# Changing side chains on a minibinder against FliW

The surface this minibinder covered on FliW, a flagellar assembly factor from Bacillota, consisted mostly of loops, with a few strand residues alongside.

Target sequence: MLIKTKFLGEVEMDEKNILVFPEGILGFEDSRKFILLPIPGNDIFQVLQDVEHDYVSFIVTDPWKFKEDYDVEVPDEELLKINIVKKEQIGVMGIVTLSDVFEKSTLNLLAPVILNTEHLMGRQYVLNQAGYSTKYPLFEKKEETSHADS

Starting binder, 77 residues: MTLPELASKLMLKIMALLSRGGLTPEEIEREVLEEAERKKSELSEEDRRKYERVYEEYRRRGSDLVSFIKALVKAAQ

A model of the two together, with the target as the first chain:
């Protein structure tokens, strides 16, 4: 199956890899079918692409790569909404917001995307835990042994 | 810098420019290729030769920019 994507042009995908988001994503509740796509040359970030709306696309990553002590606590009743009944089914991604200056890009740690990796379902969940930011800096220090460049 | 690292930087630049909006495909290509040319001197001699070969093929075929980036990654493998 050939789909148009926001960032990666046209890509061929297998329909059996479609992730169903019964409630969509916050702000995009009509987007209910997604595919994860690799980014050429980059194994840290992926694209979460709406298969039906080519301009709806999110950049996602493993949040533990940026915050080692990240602690995701999701009540069992919330996990059951995407048929999660055992821990081996759980996947977690954070949505990245790109900035005009890439070094100012941020990671949403407050509202991760939770996946059922066995049944291929997902939802965005707002954590009840205090202290997590929706705009956590992707780059720990601005990488400026010298100057930020834009 | 390695060739996969360059490819990754260029791909992320494409995505940032697309997210900003307001640029034509030609403007995006120009900015990305200008950055690639600035950074190729940071590659090893071996990786620079691979880059130049992929770049020549890209220019000859007139393929799209994402295909060029994918070819850089493939050449590094």
């Amino acid at each position: 199956m050939l789909i148009k994507t926001k960032f990666l042009g046209e890509v061929e995908m297998d329909e059996k890899n479609i992730l169903v988001f019964p409630e969509g994503i916050l702000g995009f509740e009509d987007s209910r079918k997604f595919i994860l796509l690799p980014i050429p040359g980059n194994d840290i970030f992926q694209v979460l692409q709406d298969v039906e709306h080519d301009y709806v696309s999110f950049i996602v990553t493993d949040p533990w790569k940026f915050k080692e002590d990240y602690d995701v606590e999701v009540p069992d009743e919330e996990l059951l909404k995407i048929n999660i009944v055992k821990k081996e089914q759980i996947g977690v991604m954070g949505i990245v917001t790109l900035s005009d200056v890439f070094e100012k890009s941020t990671l949403n740690l407050l509202a991760p995307v939770i996946l059922n990796t066995e049944h291929l379902m997902g939802r965005q969940y707002v954590l009840n835990q205090a202290g997590y930011s929706t705009k956590y800096p992707l780059f720990e220090k601005k990488e400026e042994t010298s100057h930020a460049d834009s | 810098m390695t060739l996969p690292e360059l490819a990754s930087k260029l791909m992320l630049k494409i995505m940032a420019l697309l997210s900003r909006g307001g640029l034509t495909p030609e403007e995006i290509e120009r900015e990305v290729l200008e950055e690639a040319e600035r950074k190729k001197s940071e590659l090893s001699e071996e990786d620079r030769r691979k880059y130049e070969r992929v770049y020549e093929e890209y220019r000859r075929r007139g393929s799209d920019l994402v295909s060029f980036i994918k070819a850089l990654v493939k050449a590094a493998q």

The binder met this surface with helices 1 and 4. Each trial changed the current lead, meaning the best design so far, and was compared with it. All structures and outcomes were computed rather than measured.

## Trial 1: S8N and M15L

On binder helix 1, S8 touched target G41 and hydrogen-bonded to N42, while M15 lay against target F7, I39 and I59. With S8N and M15L, the binder was predicted to bind far worse. No reliable pose emerged, and neither change could be blamed alone.

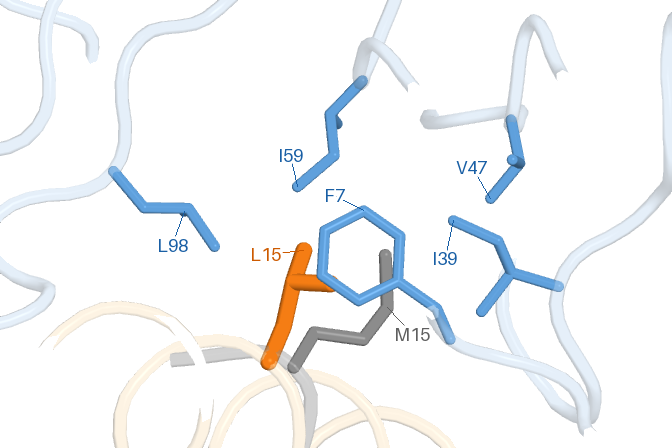
M15L overlaid on the earlier pose near target F7, I39 and I59, with the old side chain gray, the new one orange and target residues blue. These views use one predicted model apiece and draw its polar contacts as dashes; a bond that most other predictions lack is treated as absent in the text.

## Trial 2: M11A

M11A shortened a helix 1 side chain that rested on target L8, I39 and P40. The variant showed a large loss of predicted affinity. It could not be placed with confidence, perhaps because alanine left that nonpolar patch unfilled.

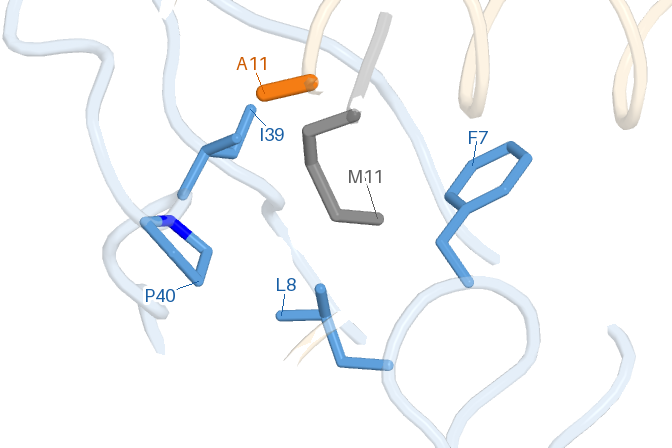
M11A near target L8, I39 and P40.

## Trial 3: S19Q

S19Q lengthened a helix 1 residue that only grazed target F7. The prediction was that it enhanced binding, and it entered the current lead. Glutamine settled against F7 and hydrogen-bonded to the target's L98 backbone. Its extra reach probably outweighed some packing lost at binder S8 and V73.

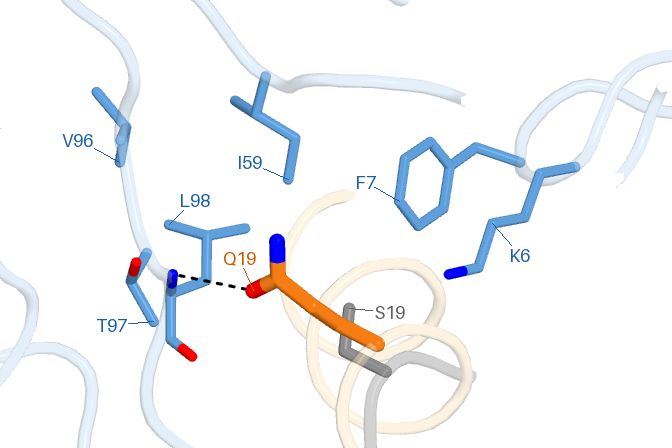
S19Q near target F7 and L98.

## Trial 4: I14Q

Binder I14, on helix 1, had no consistent contact with the target. When I14Q was introduced, the modelled complex was tighter, and the change was kept. Glutamine hydrogen-bonded to the target's F7 backbone, which an isoleucine side chain cannot do, and this likely helped. Binder K70 also traded packing against target P40 for a bond to the L8 backbone.

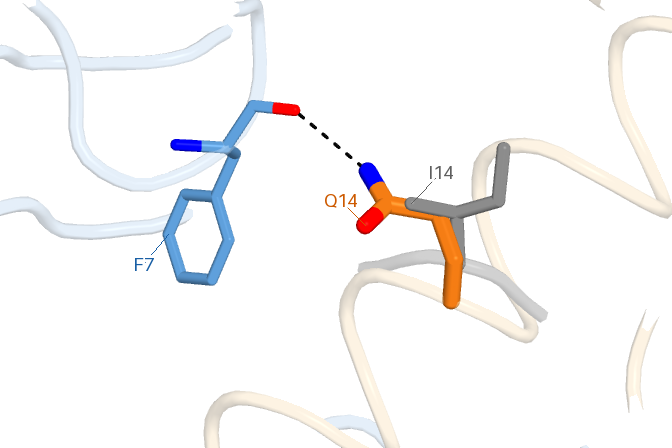
I14Q beside target F7.

## Trial 5: L18I

Binder L18, on helix 1, leaned on target F7. With L18I, predicted binding ended up about the same, so leucine stayed. Isoleucine touched target K6 as well as F7, suggesting that either nonpolar shape could serve here.

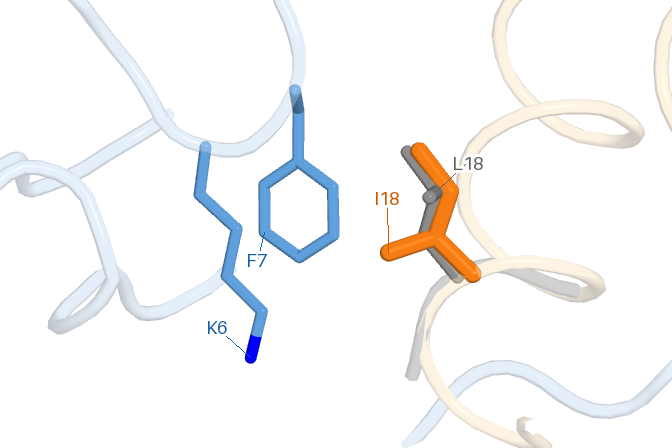
L18I beside target K6 and F7.

## Trial 6: Q19L

Q19L replaced the glutamine that touched target F7 and bonded to the L98 backbone. Predicted affinity fell sharply. There was no dependable pose to inspect, but leucine is similar in bulk and lacks the amide, pointing to the hydrogen bond as glutamine's likely contribution.

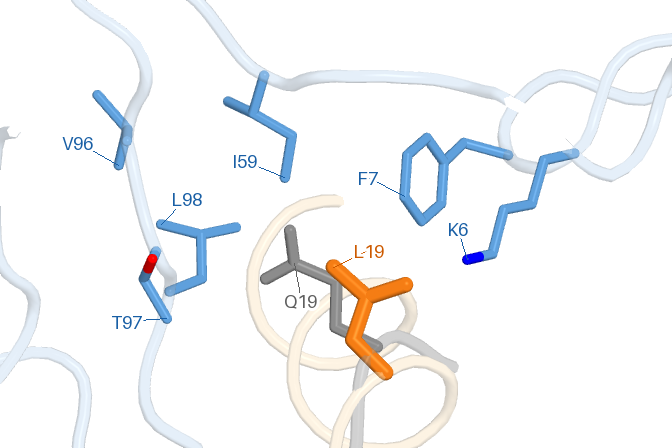
Q19L overlaid on the earlier pose near target F7 and L98.

## Trial 7: Q14R

Q14R put a positive charge where glutamine bonded to the target's F7 backbone. It was predicted to do little to binding and was not adopted. Arginine bonded to the same backbone, so the ability to form that bond may have mattered more than charge.

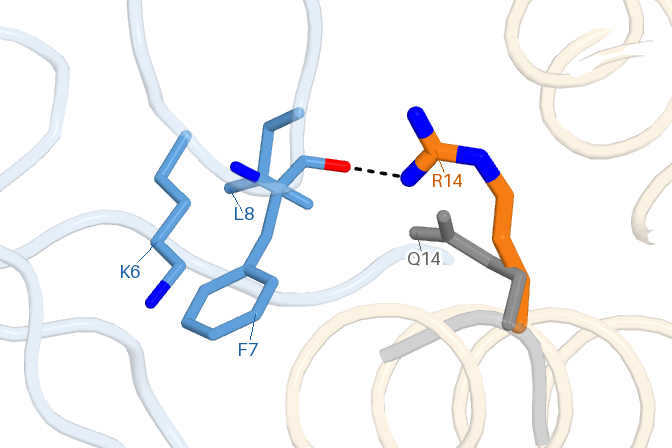
Q14R near target K6, F7 and L8.

## Trial 8: L12D

In the current lead, L12 on helix 1 nestled among target F45, L98 and F102. When L12D was introduced, the modelled complex was weaker. Aspartate gave up those contacts and hydrogen-bonded to target N42, while binder S8 lost its own bond to N42. A polar contact apparently could not replace the hydrophobic packing.

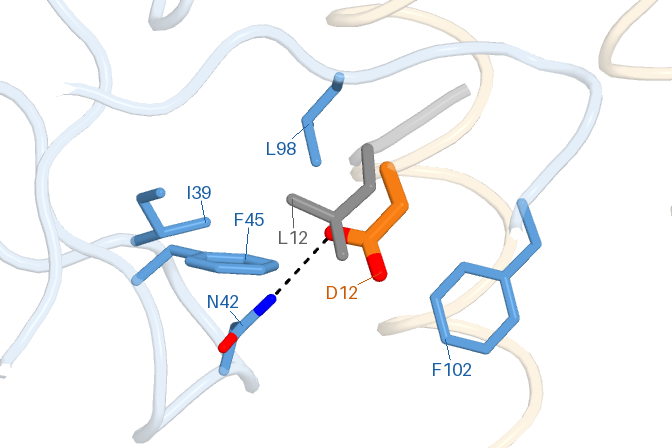
L12D among target N42, F45, L98 and F102.

## Trial 9: L12N

L12N swapped the same leucine, packed against target F45, L98 and F102, for a neutral amide. The binder was expected to bind far worse. Polarity probably suited this cluster poorly even without charge, though with no trustworthy pose it was unclear why asparagine fared worse than aspartate.

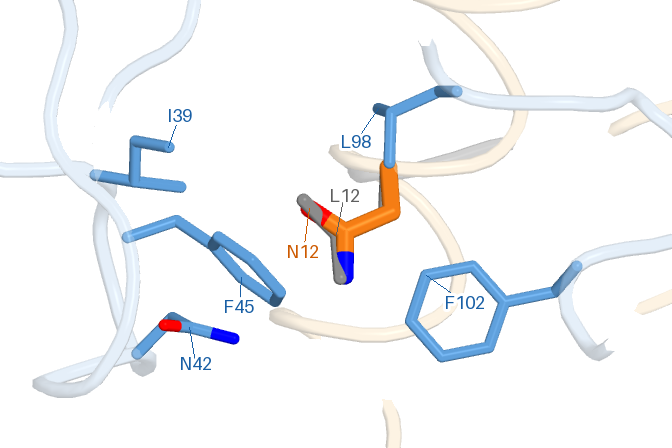
L12N overlaid on the earlier pose near target F45, L98 and F102.

## Trial 10: V66W and K70W

On binder helix 4, V66 touched target L8, and K70 bonded to that residue's backbone. Together, V66W and K70W brought a large predicted loss of affinity. No convincing pose was found. Crowding by two large rings or removal of the lysine's bond could have been responsible.

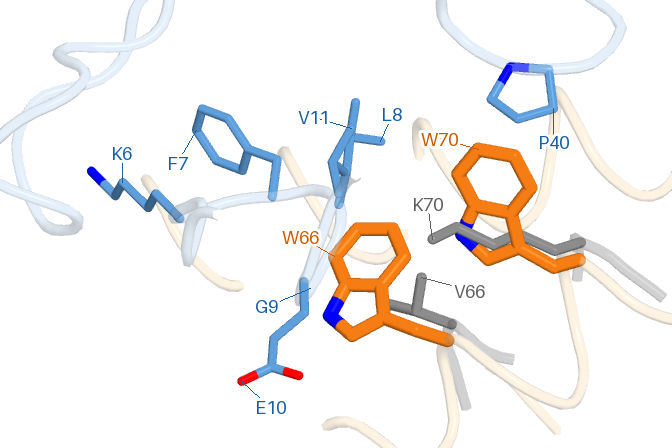
V66W and K70W near target L8, E10 and P40.

## Trial 11: Q14Y and V66I

Q14Y and V66I altered the residues that bonded to the target's F7 backbone and touched its L8, respectively. The pair was predicted to reduce binding. Isoleucine still met L8, whereas tyrosine merely brushed F7. The missing hydrogen bond was a plausible cause, although neither change was tested alone.

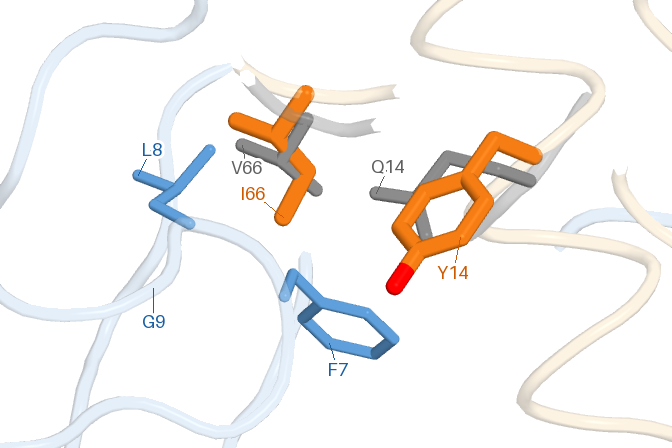
Q14Y and V66I near target F7, L8 and G9.

## Trial 12: S8L and Q19M

Binder S8 touched target G41 and bonded to N42, while Q19 touched target F7 and bonded to the L98 backbone. With S8L and Q19M introduced, the computed complex was much weaker. Its arrangement was uncertain. Both replacements removed hydrogen-bonding groups, a likely cost that could not be divided between them.

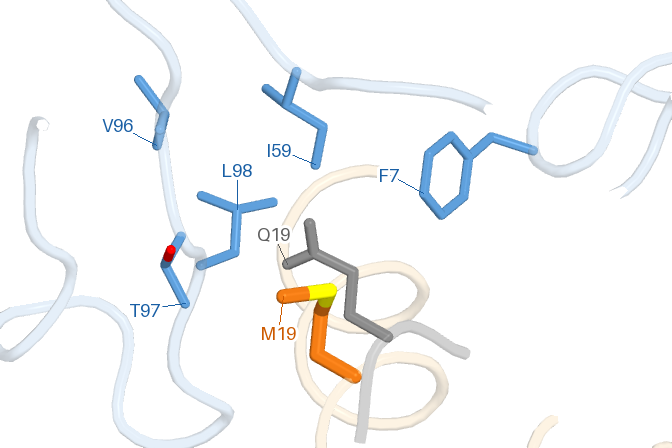
Q19M overlaid on the earlier pose near target F7 and L98.

## Trial 13: L12G

L12G removed the side chain lying against target F45, L98 and F102. The binder ended up with far worse predicted binding. Glycine made only faint contact with L98. It probably left the hydrophobic cluster uncovered, and its flexibility may also have loosened helix 1.

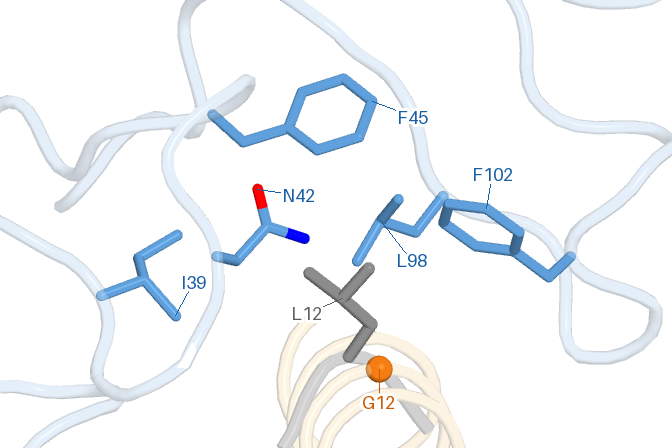
L12G near target F45, L98 and F102.

## Trial 14: P4E and K39S

Binder P4, early in helix 1, skimmed target G41, and K39 on helix 2 made no lasting target contact. P4E with K39S gave a predicted gain in affinity, and both joined the current lead. Neither new residue gained a contact. Elsewhere, binder K70 regained target P40 and binder S8 lost target G41, shifts that did not clearly explain the gain. An effect on the binder's own fold was possible, but neither change was isolated.

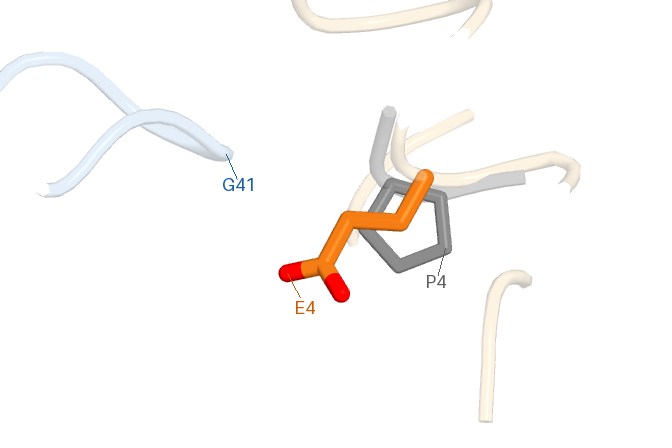
P4E near target G41.

## Trial 15: K70F

K70F replaced the helix 4 lysine that bonded to the target's L8 backbone and rested on its P40. The prediction was greatly reduced binding. Phenylalanine kept the P40 contact but lost the bond, and binder M11 slipped off P40. Packing alone seemed insufficient at position 70.

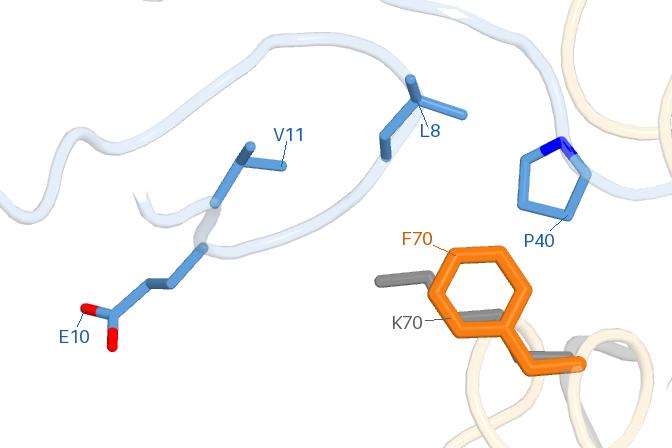
K70F near target L8, E10 and P40.

## Trial 16: V73F

Binder V73, on helix 4, sat against target P40 and G41. With V73F, the modelled complex was about as tight as before, so valine stayed. The ring kept both contacts. Binder K70 gained a bond to the target's E10 backbone, possibly offset by lost contacts at binder S8 and L12 and by binder E31 nearing the like-charged target D100.

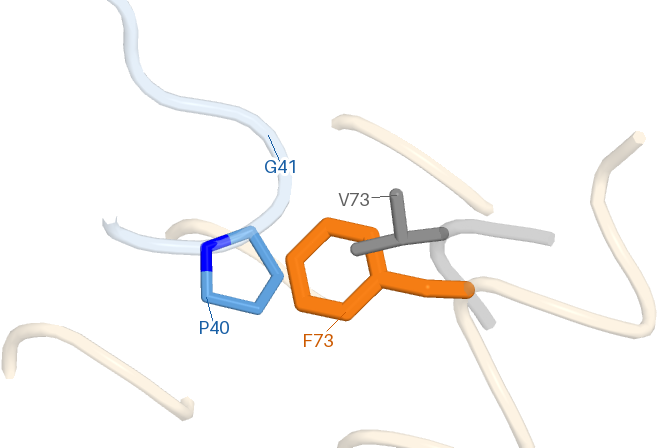
V73F beside target P40 and G41.

## Trial 17: L12Y

L12Y placed an aromatic ring where leucine met target F45, L98 and F102. The binder came out worse in predicted binding. Tyrosine kept L98 and F102 and hydrogen-bonded to target S105 and the S99 backbone, but it lost F45, and binder S8 lost its bond to target N42. The added bonds apparently did not make up for a poorer fit.

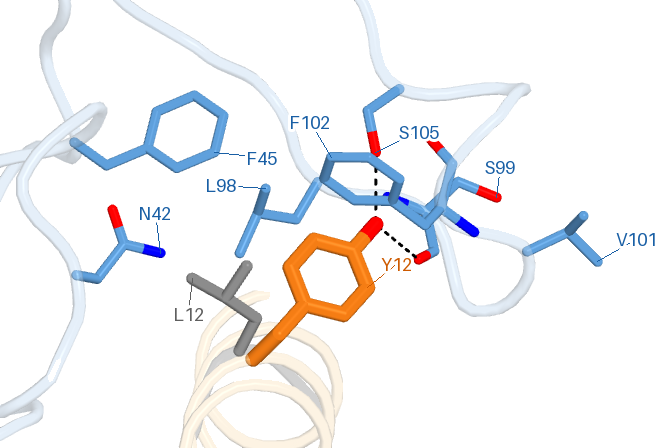
L12Y among target F45, L98, S99, F102 and S105.

## Trial 18: M11V

M11V shortened the methionine that now lay against target L8 and P40. The variant showed a steep loss of predicted affinity. Valine touched target I39 instead, and binder Q14 lost its bond to the target's F7 backbone. As with alanine, the side chain was probably too short to do methionine's job.

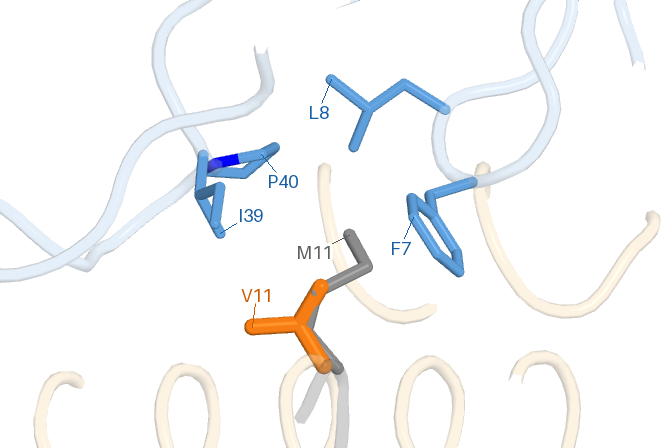
M11V near target F7, L8, I39 and P40.

## The design with P4E, I14Q, S19Q and K39S

The best design overall came from trial 14 and was predicted to bind far better than the starting binder.

Final sequence: MTLEELASKLMLKQMALLQRGGLTPEEIEREVLEEAERSKSELSEEDRRKYERVYEEYRRRGSDLVSFIKALVKAAQ

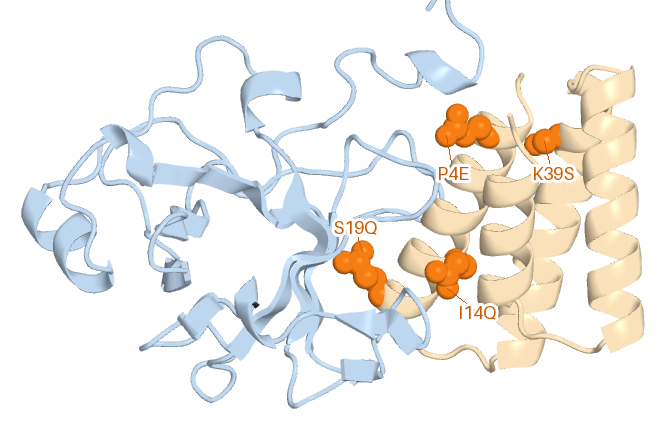
The final complex, with the target pale blue, the binder pale orange and side chains that differ from the start as orange spheres.

## What FliW wanted from a binder

The predictions favored a nonpolar center on binder helix 1: a long methionine at 11 against target L8 and P40, and leucine at 12 among target F45, L98 and F102. Binder M15 covered target F7, I39 and I59, and binder R20 formed a salt bridge with target D100, though neither was tested alone.

Around that center, they favored long polar side chains able to reach the target's loop backbone: glutamine or arginine at 14 for F7, glutamine at 19 for L98, and lysine at 70 for L8. Binder positions 18 and 73 tolerated the nonpolar alternatives tried, without predicted gain.

The changes to avoid, by these predictions, were shortening binder M11, putting glycine, a polar residue or tyrosine at 12, and exchanging the backbone-bonding side chains for hydrophobic ones.